# Fitting a minibinder to a PqqD family chaperone

A phenylalanine projects from one of the target's helices, close to a strand whose backbone is open to pairing. The target is a PqqD family peptide modification chaperone from Bacteroidota, or possibly one domain of it.

Target sequence: MVGFFQRRRILKNTSALDLIPIRIHEHIIADNGNVTILVPKFKNERFSRFFIPANRSKFISIFLDEPGTAVWLAMDGTKSVGTICKELSESLGEKIYPAEERVVKFLSGLYHNKHITFRQIE

Starting 64-residue binder: MSSKEKLIEALKNNGLISEEMYIVYKILLSDAKFMKDFPMKVEVDGKIYTPEDLKKGKLPLLEQ

A model of the two together, with the target as the first chain:
């Protein structure tokens, strides 16, 4: 994992479309076909056992809608943001239009909250 | 940092919201700032929170 200043430098010098997004969290597929992202309440499993009662979930769930699900599932760890936008424009059309603007903003939000990283800075 | 982000940090740092609710607030603020076209719902321990709840000021402080 690169340090804080290296991450900022790399992201400053790399086009958003060339970044390769990587999921940090597990997910499940709900009955309606949409992704639920499972965000750990604590990063350390032993820490979770001390602070979360046994009858409570260790996760916070984020329910994505249909376009958000498509973006999350497209992140296979190998595709650039640009490739994801192209593929989703072909499959979703108007539902994700304009794809580059919307996908970049969505991934920026996920990165800001530490739900994804990028291969270039992992 | 926006004024809302500063408020949420202060609430967490003063023990007025739980760690779980801090994470919920952060996710919902990110939706309002970055992802308004990709609406999300956040669930913790059976309770569902939405960006609309944030806008209306309906998100809870710690239960007393």

Nothing here was measured; the structures and outcomes are all computed predictions.

At the start, the binder's second helix lay against target Gly109, His112 and Asn113. The following loop reached target Phe106, and the first strand paired with target Ser61 and Phe63. Every mutation was made in the binder, on the best design so far, called the baseline.

## Trial 1: Ser30 to Ala

Ser30, in the second helix, hydrogen-bonded to target Asn113 and the Gly109 backbone. The Ala variant was predicted to bind neither more strongly nor more weakly, and was set aside. Only a backbone bond to Asn113 remained, suggesting that the hydroxyl was dispensable, although contacts elsewhere shifted too.

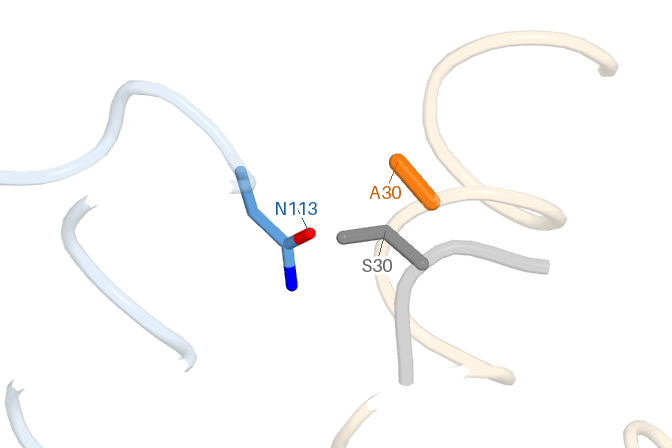
Ser30 to Ala near target Asn113, with the old side chain gray, the new orange and the target blue. Each close-up shows one of several predicted models, with close polar atoms joined by dashes; the description keeps to bonds found in a majority of the models.

## Trial 2: Phe34 to Tyr

Phe34, late in that helix, rested against target Gly109 and His112. Predicted affinity following the mutation to Tyr turned out higher, making this the baseline. The ring kept its partners and added Ser108, so a polar tip probably suited this edge of the site.

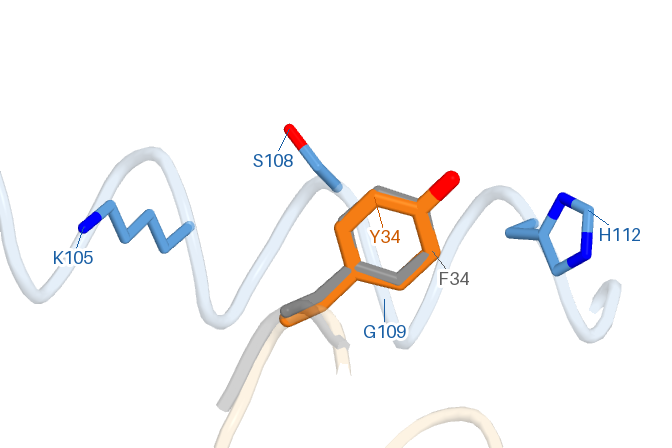
Phe34 to Tyr beside target Lys105, Ser108, Gly109 and His112.

## Trial 3: Ile23 to Met, Asp31 to Met

Consider Met at two helical positions: Ile23, which touched target Lys41 and Ile60, and Asp31, which had no stable partner. Relative to the baseline, predicted affinity was raised, and both were kept. Met23 retained those neighbours, Met31 grazed target Ile62, and binder Met40 traded Ile62 for Phe106. Better hydrophobic packing may explain the gain, but neither mutation was tested alone.

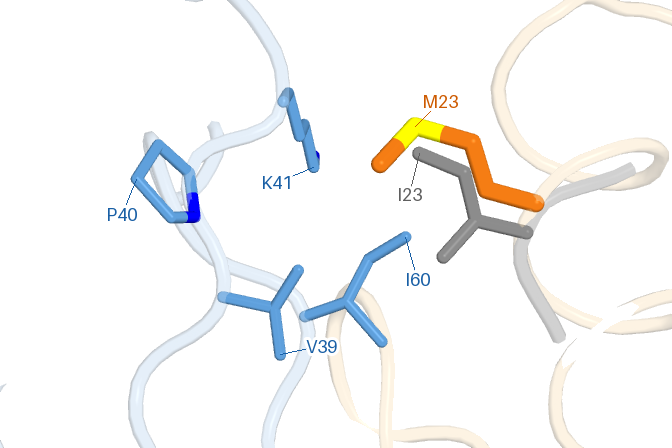
Ile23 to Met beside target Val39, Pro40, Lys41 and Ile60.

## Trial 4: Met40 to Arg, Glu43 to His

Met40, in the loop, lay against target Leu64 and Phe106; Glu43, in the strand, paired with Ser61 and touched Phe63. The predicted consequence of Arg40 and His43 was greatly weakened binding. His43 preserved the strand contacts, while Arg40 formed a salt bridge with target Asp65 and a backbone bond with Phe63. These probably could not replace its lost hydrophobic contacts, though His43 may have contributed.

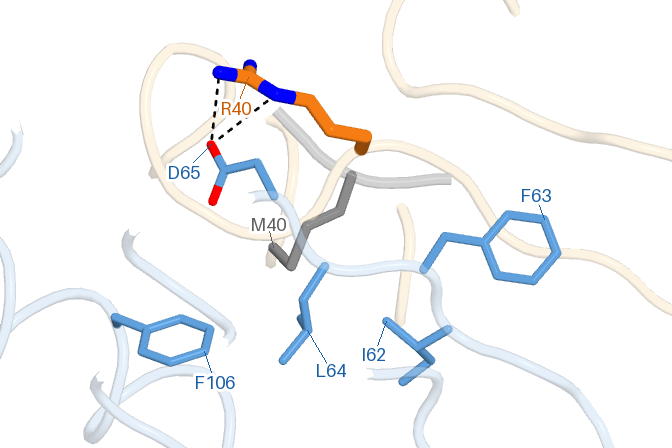
Met40 to Arg among target Phe63, Leu64, Asp65 and Phe106.

## Trial 5: Val24 to Leu, Glu43 to Thr

Helical Val24 brushed target Ile60, and Glu43 ran alongside Ser61 and Phe63. With Leu24 and Thr43, computed affinity fell. Both positions kept their partners. Binder Glu5, in the first helix, lost its packing against target His112, but the contacts offered no clear explanation.

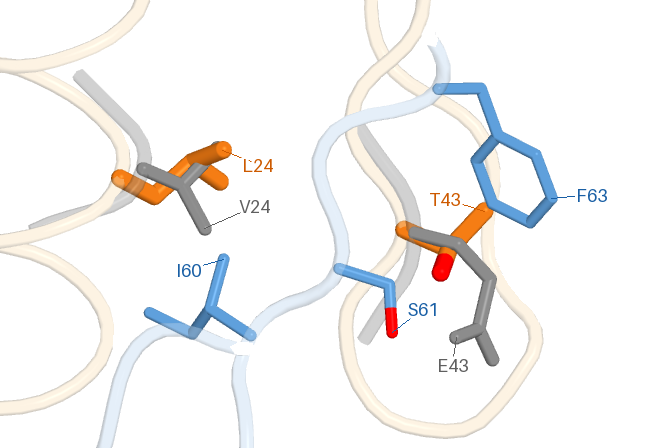
Val24 to Leu and Glu43 to Thr beside target Ile60, Ser61 and Phe63.

## Trial 6: Met40 to His

Met40 spanned target Leu64 and Phe106. The His variant, built from the baseline, was predicted to be much the weaker binder. It reached only Leu64, and binder Glu5 let go of His112. A rigid, polar ring seemed a poor substitute for a flexible hydrophobic chain.

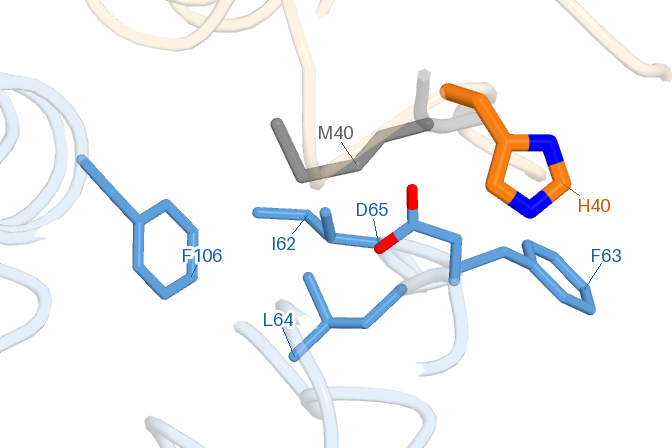
Met40 to His near target Ile62, Leu64 and Phe106.

## Trial 7: Lys26 to Ala, Phe38 to Tyr

Helical Lys26 made a backbone hydrogen bond to target Asn113. Phe38, in the loop, occupied a pocket of target Pro67, Gly68, Ile96, Arg102 and Phe106. Modelled affinity with Ala26 and Tyr38 turned out lower. Ala26 merely skimmed Asn113, and Tyr38 exchanged Ile96 for Asp65. The pocket may disfavor a hydroxyl, but either mutation could be responsible.

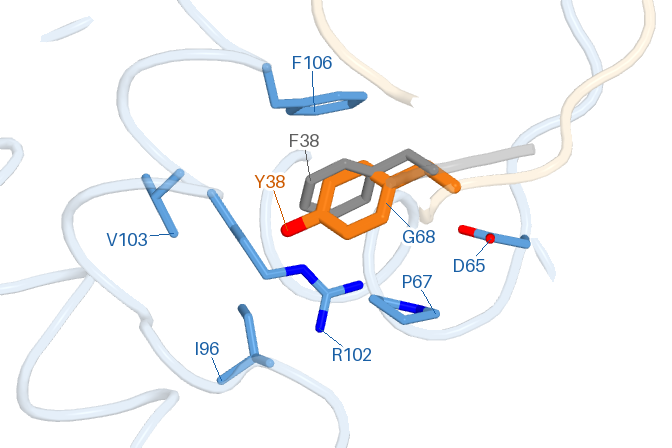
Phe38 to Tyr among target Asp65, Pro67, Ile96, Arg102 and Phe106.

## Trial 8: Glu20 to Val

Consider Val in place of helical Glu20, which formed salt bridges with target Lys41 and Arg56. Predicted affinity was neither raised nor lowered, and the baseline stood. Val20 leaned on target Lys41 and Ile60, perhaps making up in packing what it lost in charge pairing.

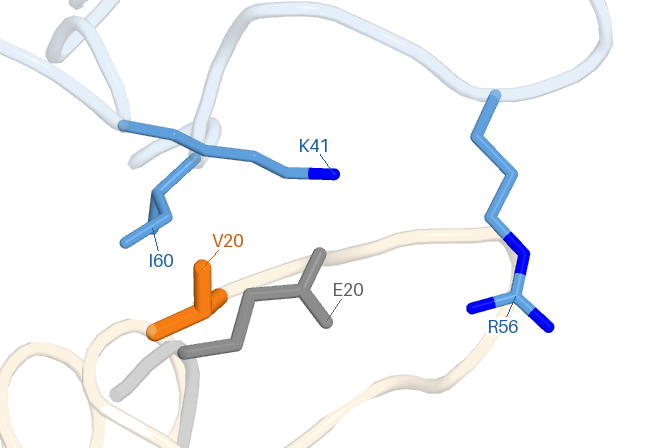
Glu20 to Val beside target Lys41, Arg56 and Ile60.

## Trial 9: Tyr34 to Gly, Asp37 to Gly, Glu43 to Met

Tyr34 covered target Ser108, Gly109 and His112, loop residue Asp37 held Arg102, and Glu43 met Ser61 and Phe63. The computed consequence of two glycines and Met43 was weakened binding. Met43 maintained the pairing, but Gly34 and Gly37 only grazed target Lys105 and Asp65, respectively. Lost packing and a looser backbone were plausible causes.

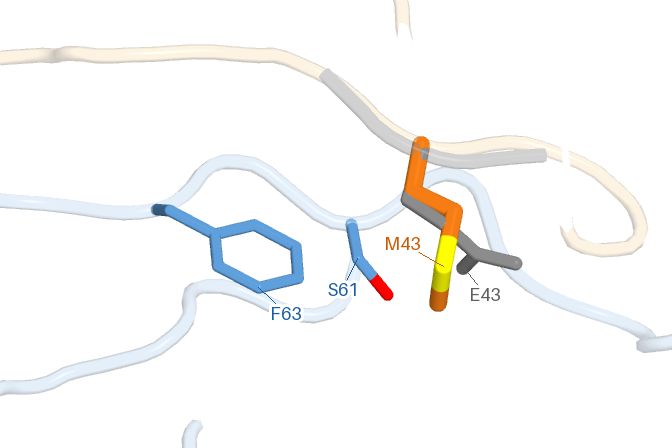
Glu43 to Met beside target Ser61 and Phe63.

## Trial 10: Phe38 to Asn

Phe38 filled the pocket beside target Phe106. With Asn there, predicted affinity fell sharply. Asn38 touched only target Asp65, and the binder's helix lost its bond to the Gly109 backbone. The small, polar amide apparently left the pocket unfilled.

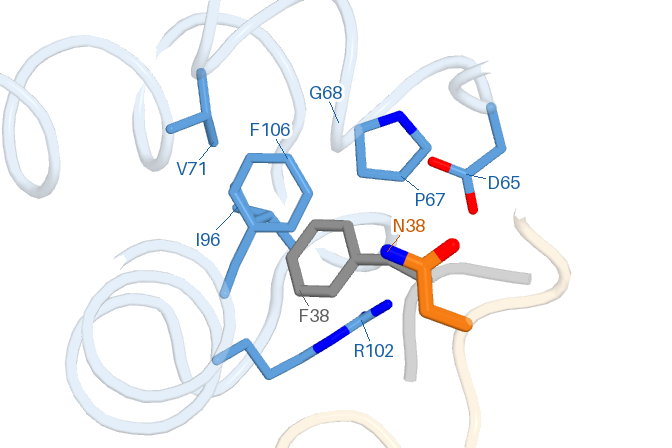
Phe38 to Asn among target Asp65, Pro67, Ile96 and Phe106.

## Trial 11: Phe38 to Ile

The Phe38 ring reached target Pro67, Gly68, Ile96, Arg102 and Phe106. The Ile variant was modelled as a far weaker binder than the baseline. Only Arg102 remained in contact with it, suggesting that the pocket needed the reach and flatness of a ring as well as hydrophobicity.

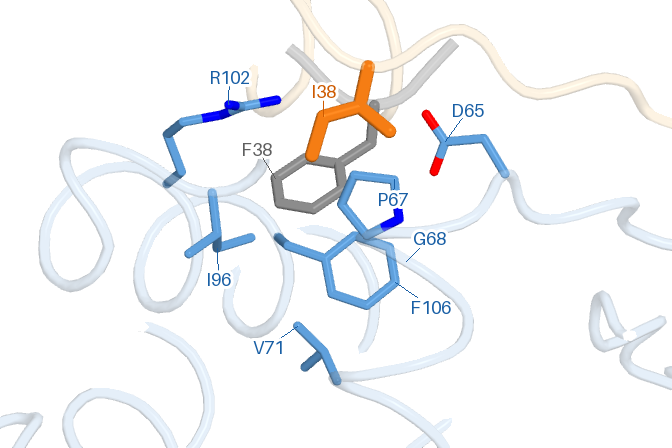
Phe38 to Ile among target Pro67, Ile96, Arg102 and Phe106.

## Trial 12: Glu20 to Asp, Lys33 to Glu, Pro39 to Lys

Glu20 paired with target Lys41 and Arg56, helical Lys33 had no lasting contact, and Pro39 in the loop brushed Asp65. Predicted affinity with Asp20, Glu33 and Lys39 turned out higher, and all three entered the baseline. Asp20 kept the salt bridges, Lys39 made a backbone hydrogen bond to Asp65, and binder Phe38 now touched Asp65 too. Replacing proline frees a backbone amide, which may have helped, but no mutation was isolated.

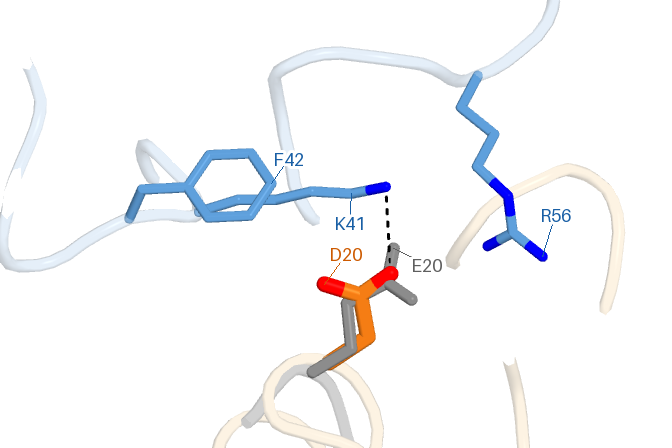
Glu20 to Asp beside target Lys41, Phe42 and Arg56.

## Trial 13: Asp20 to Tyr, Lys39 to Arg

Consider Tyr for Asp20, the partner of target Lys41 and Arg56, with Arg for Lys39, which bonded to Asp65. Relative to the baseline, expected affinity was lowered. Arg39 engaged Asp65 more extensively, while Tyr20 touched target Lys41 without the salt bridges. Val had tolerated losing those, so tyrosine's bulk or the arginine may have mattered more.

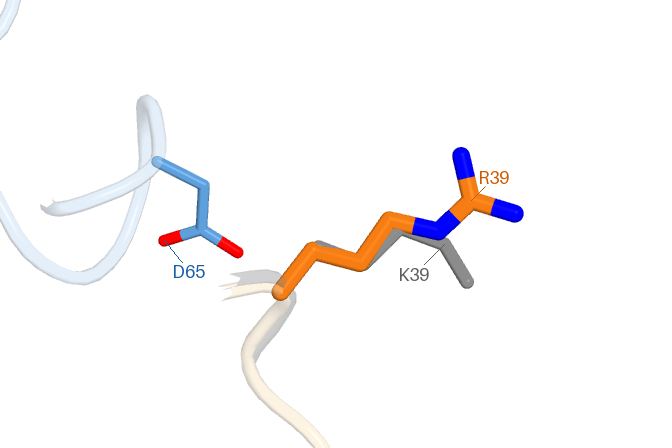
Lys39 to Arg beside target Asp65.

## Trial 14: Met40 to Ile

Met40 still lay against target Leu64 and Phe106. The predicted consequence of Ile was weakened binding. Like His, it kept Leu64 and missed Phe106. The branched chain was probably too short, though its hydrophobicity may have softened the loss.

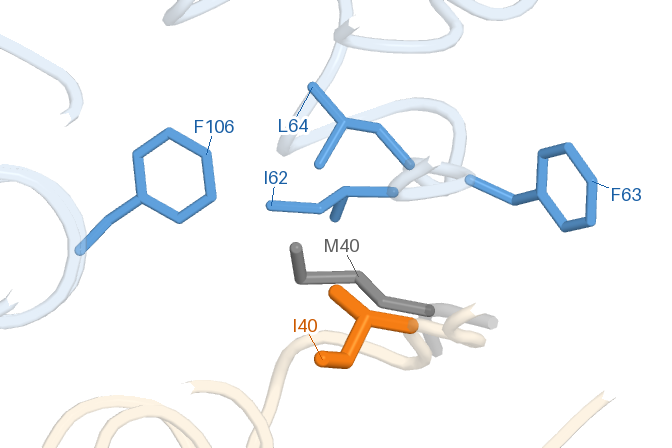
Met40 to Ile near target Ile62, Phe63, Leu64 and Phe106.

## Trial 15: Lys39 to Leu

Lys39 held target Asp65 through a backbone hydrogen bond. With Leu, modelled affinity fell steeply. Leu39 settled against target Ile62 instead, and the binder's helix lost backbone bonds involving Gly109 and Asn113, although other bonds formed. The hydrophobic side chain may have drawn the binder into a less favorable position.

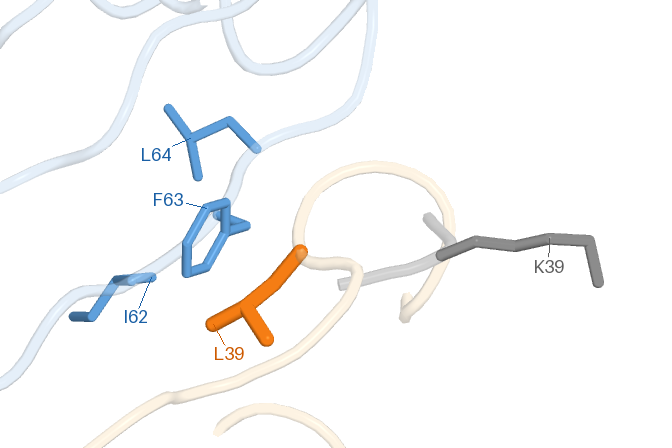
Lys39 to Leu near target Ile62, Phe63 and Leu64, with the old binder superimposed on the new pose.

## Trial 16: Lys41 to Glu

The binder's own Lys41, in the first strand, lay against target Phe63 and paired with its backbone. The Glu variant was predicted to be neither stronger nor weaker, and was not kept. Both interactions survived the charge reversal, suggesting that this position worked largely through its backbone.

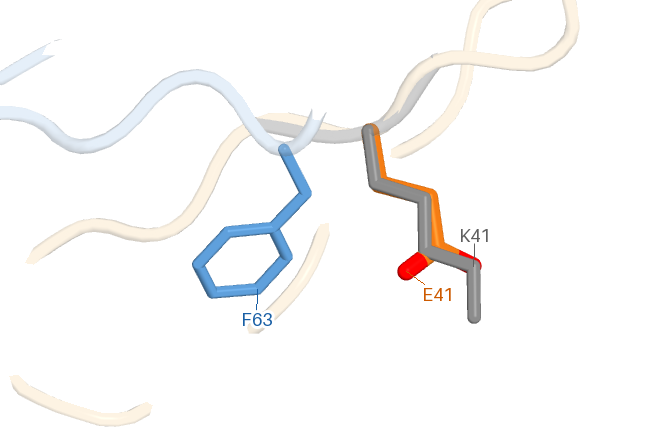
Binder Lys41 to Glu beside target Phe63.

## Trial 17: Asp37 to Asn, Lys41 to Leu, Glu43 to Lys

Asp37 contacted target Arg102, while binder Lys41 and Glu43 paired with Phe63 and Ser61. Computed affinity with Asn37, Leu41 and Lys43 turned out lower. Those contacts persisted, but binder Ile48 lost Phe63 and binder Phe38 lost Asp65. Removing acidic groups near a basic surface may have hurt, though the cause remained unresolved.

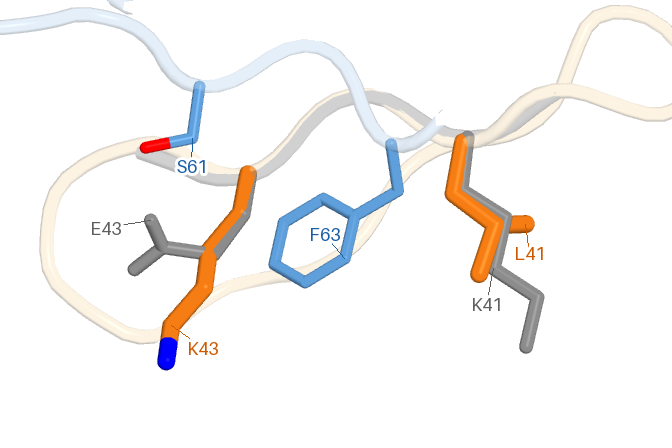
Binder Lys41 to Leu and Glu43 to Lys beside target Ser61 and Phe63.

## Trial 18: Phe38 to Trp

Phe38 now touched target Asp65 as well as its original pocket. With the larger Trp, predicted affinity was lowered relative to the baseline. The indole gained target Val71 but lost Asp65 and Ile96, suggesting that it could enter the pocket but fitted less well.

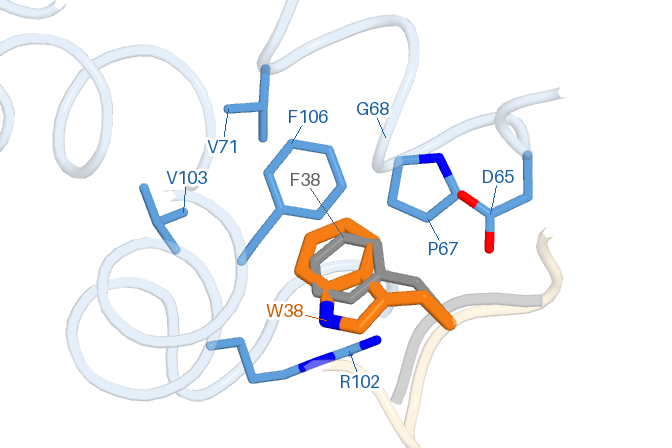
Phe38 to Trp among target Asp65, Pro67, Val71, Arg102 and Phe106.

## What this target wants

The best design came from trial 12 and was predicted to bind far better than the starting one. It carried Glu20 to Asp, Ile23 to Met, Asp31 to Met, Lys33 to Glu, Phe34 to Tyr and Pro39 to Lys.

Final sequence: MSSKEKLIEALKNNGLISEDMYMVYKILLSMAEYMKDFKMKVEVDGKIYTPEDLKKGKLPLLEQ

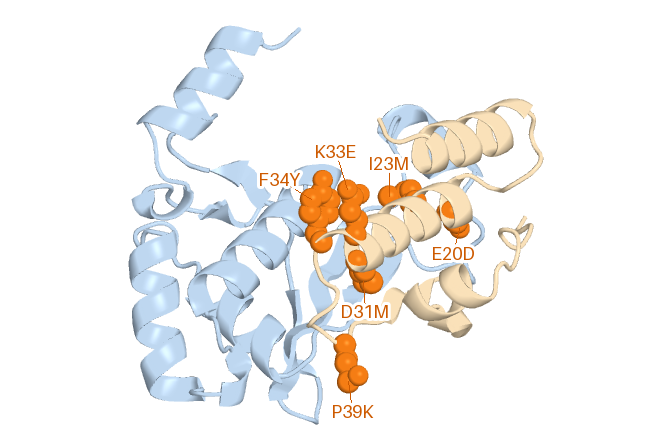
The final complex, with the target pale blue, the binder pale orange and the mutated side chains as orange spheres.

The predictions favor a binder loop that closes around target Phe106, with Phe at 38 and the long, flexible Met at 40. Between them, Lys39 was much preferred to Leu. On the helix, they favor Tyr34 against target Ser108, Gly109 and His112, and Met23 and Met31 as a pair. Binder position 20 accepts an acid facing target Lys41 and Arg56, or a compact Val. Binder positions 41 and 43 supply backbone pairing with target Phe63 and Ser61; Lys or Glu serves at 41, while Glu43 was only replaced in combinations, all unfavorable.

The predictions argue against small, branched or oversized residues at 38, polar or short ones at 40, and probably glycines at 34 and 37. New polar contacts should not come at the expense of the packing around target Phe106.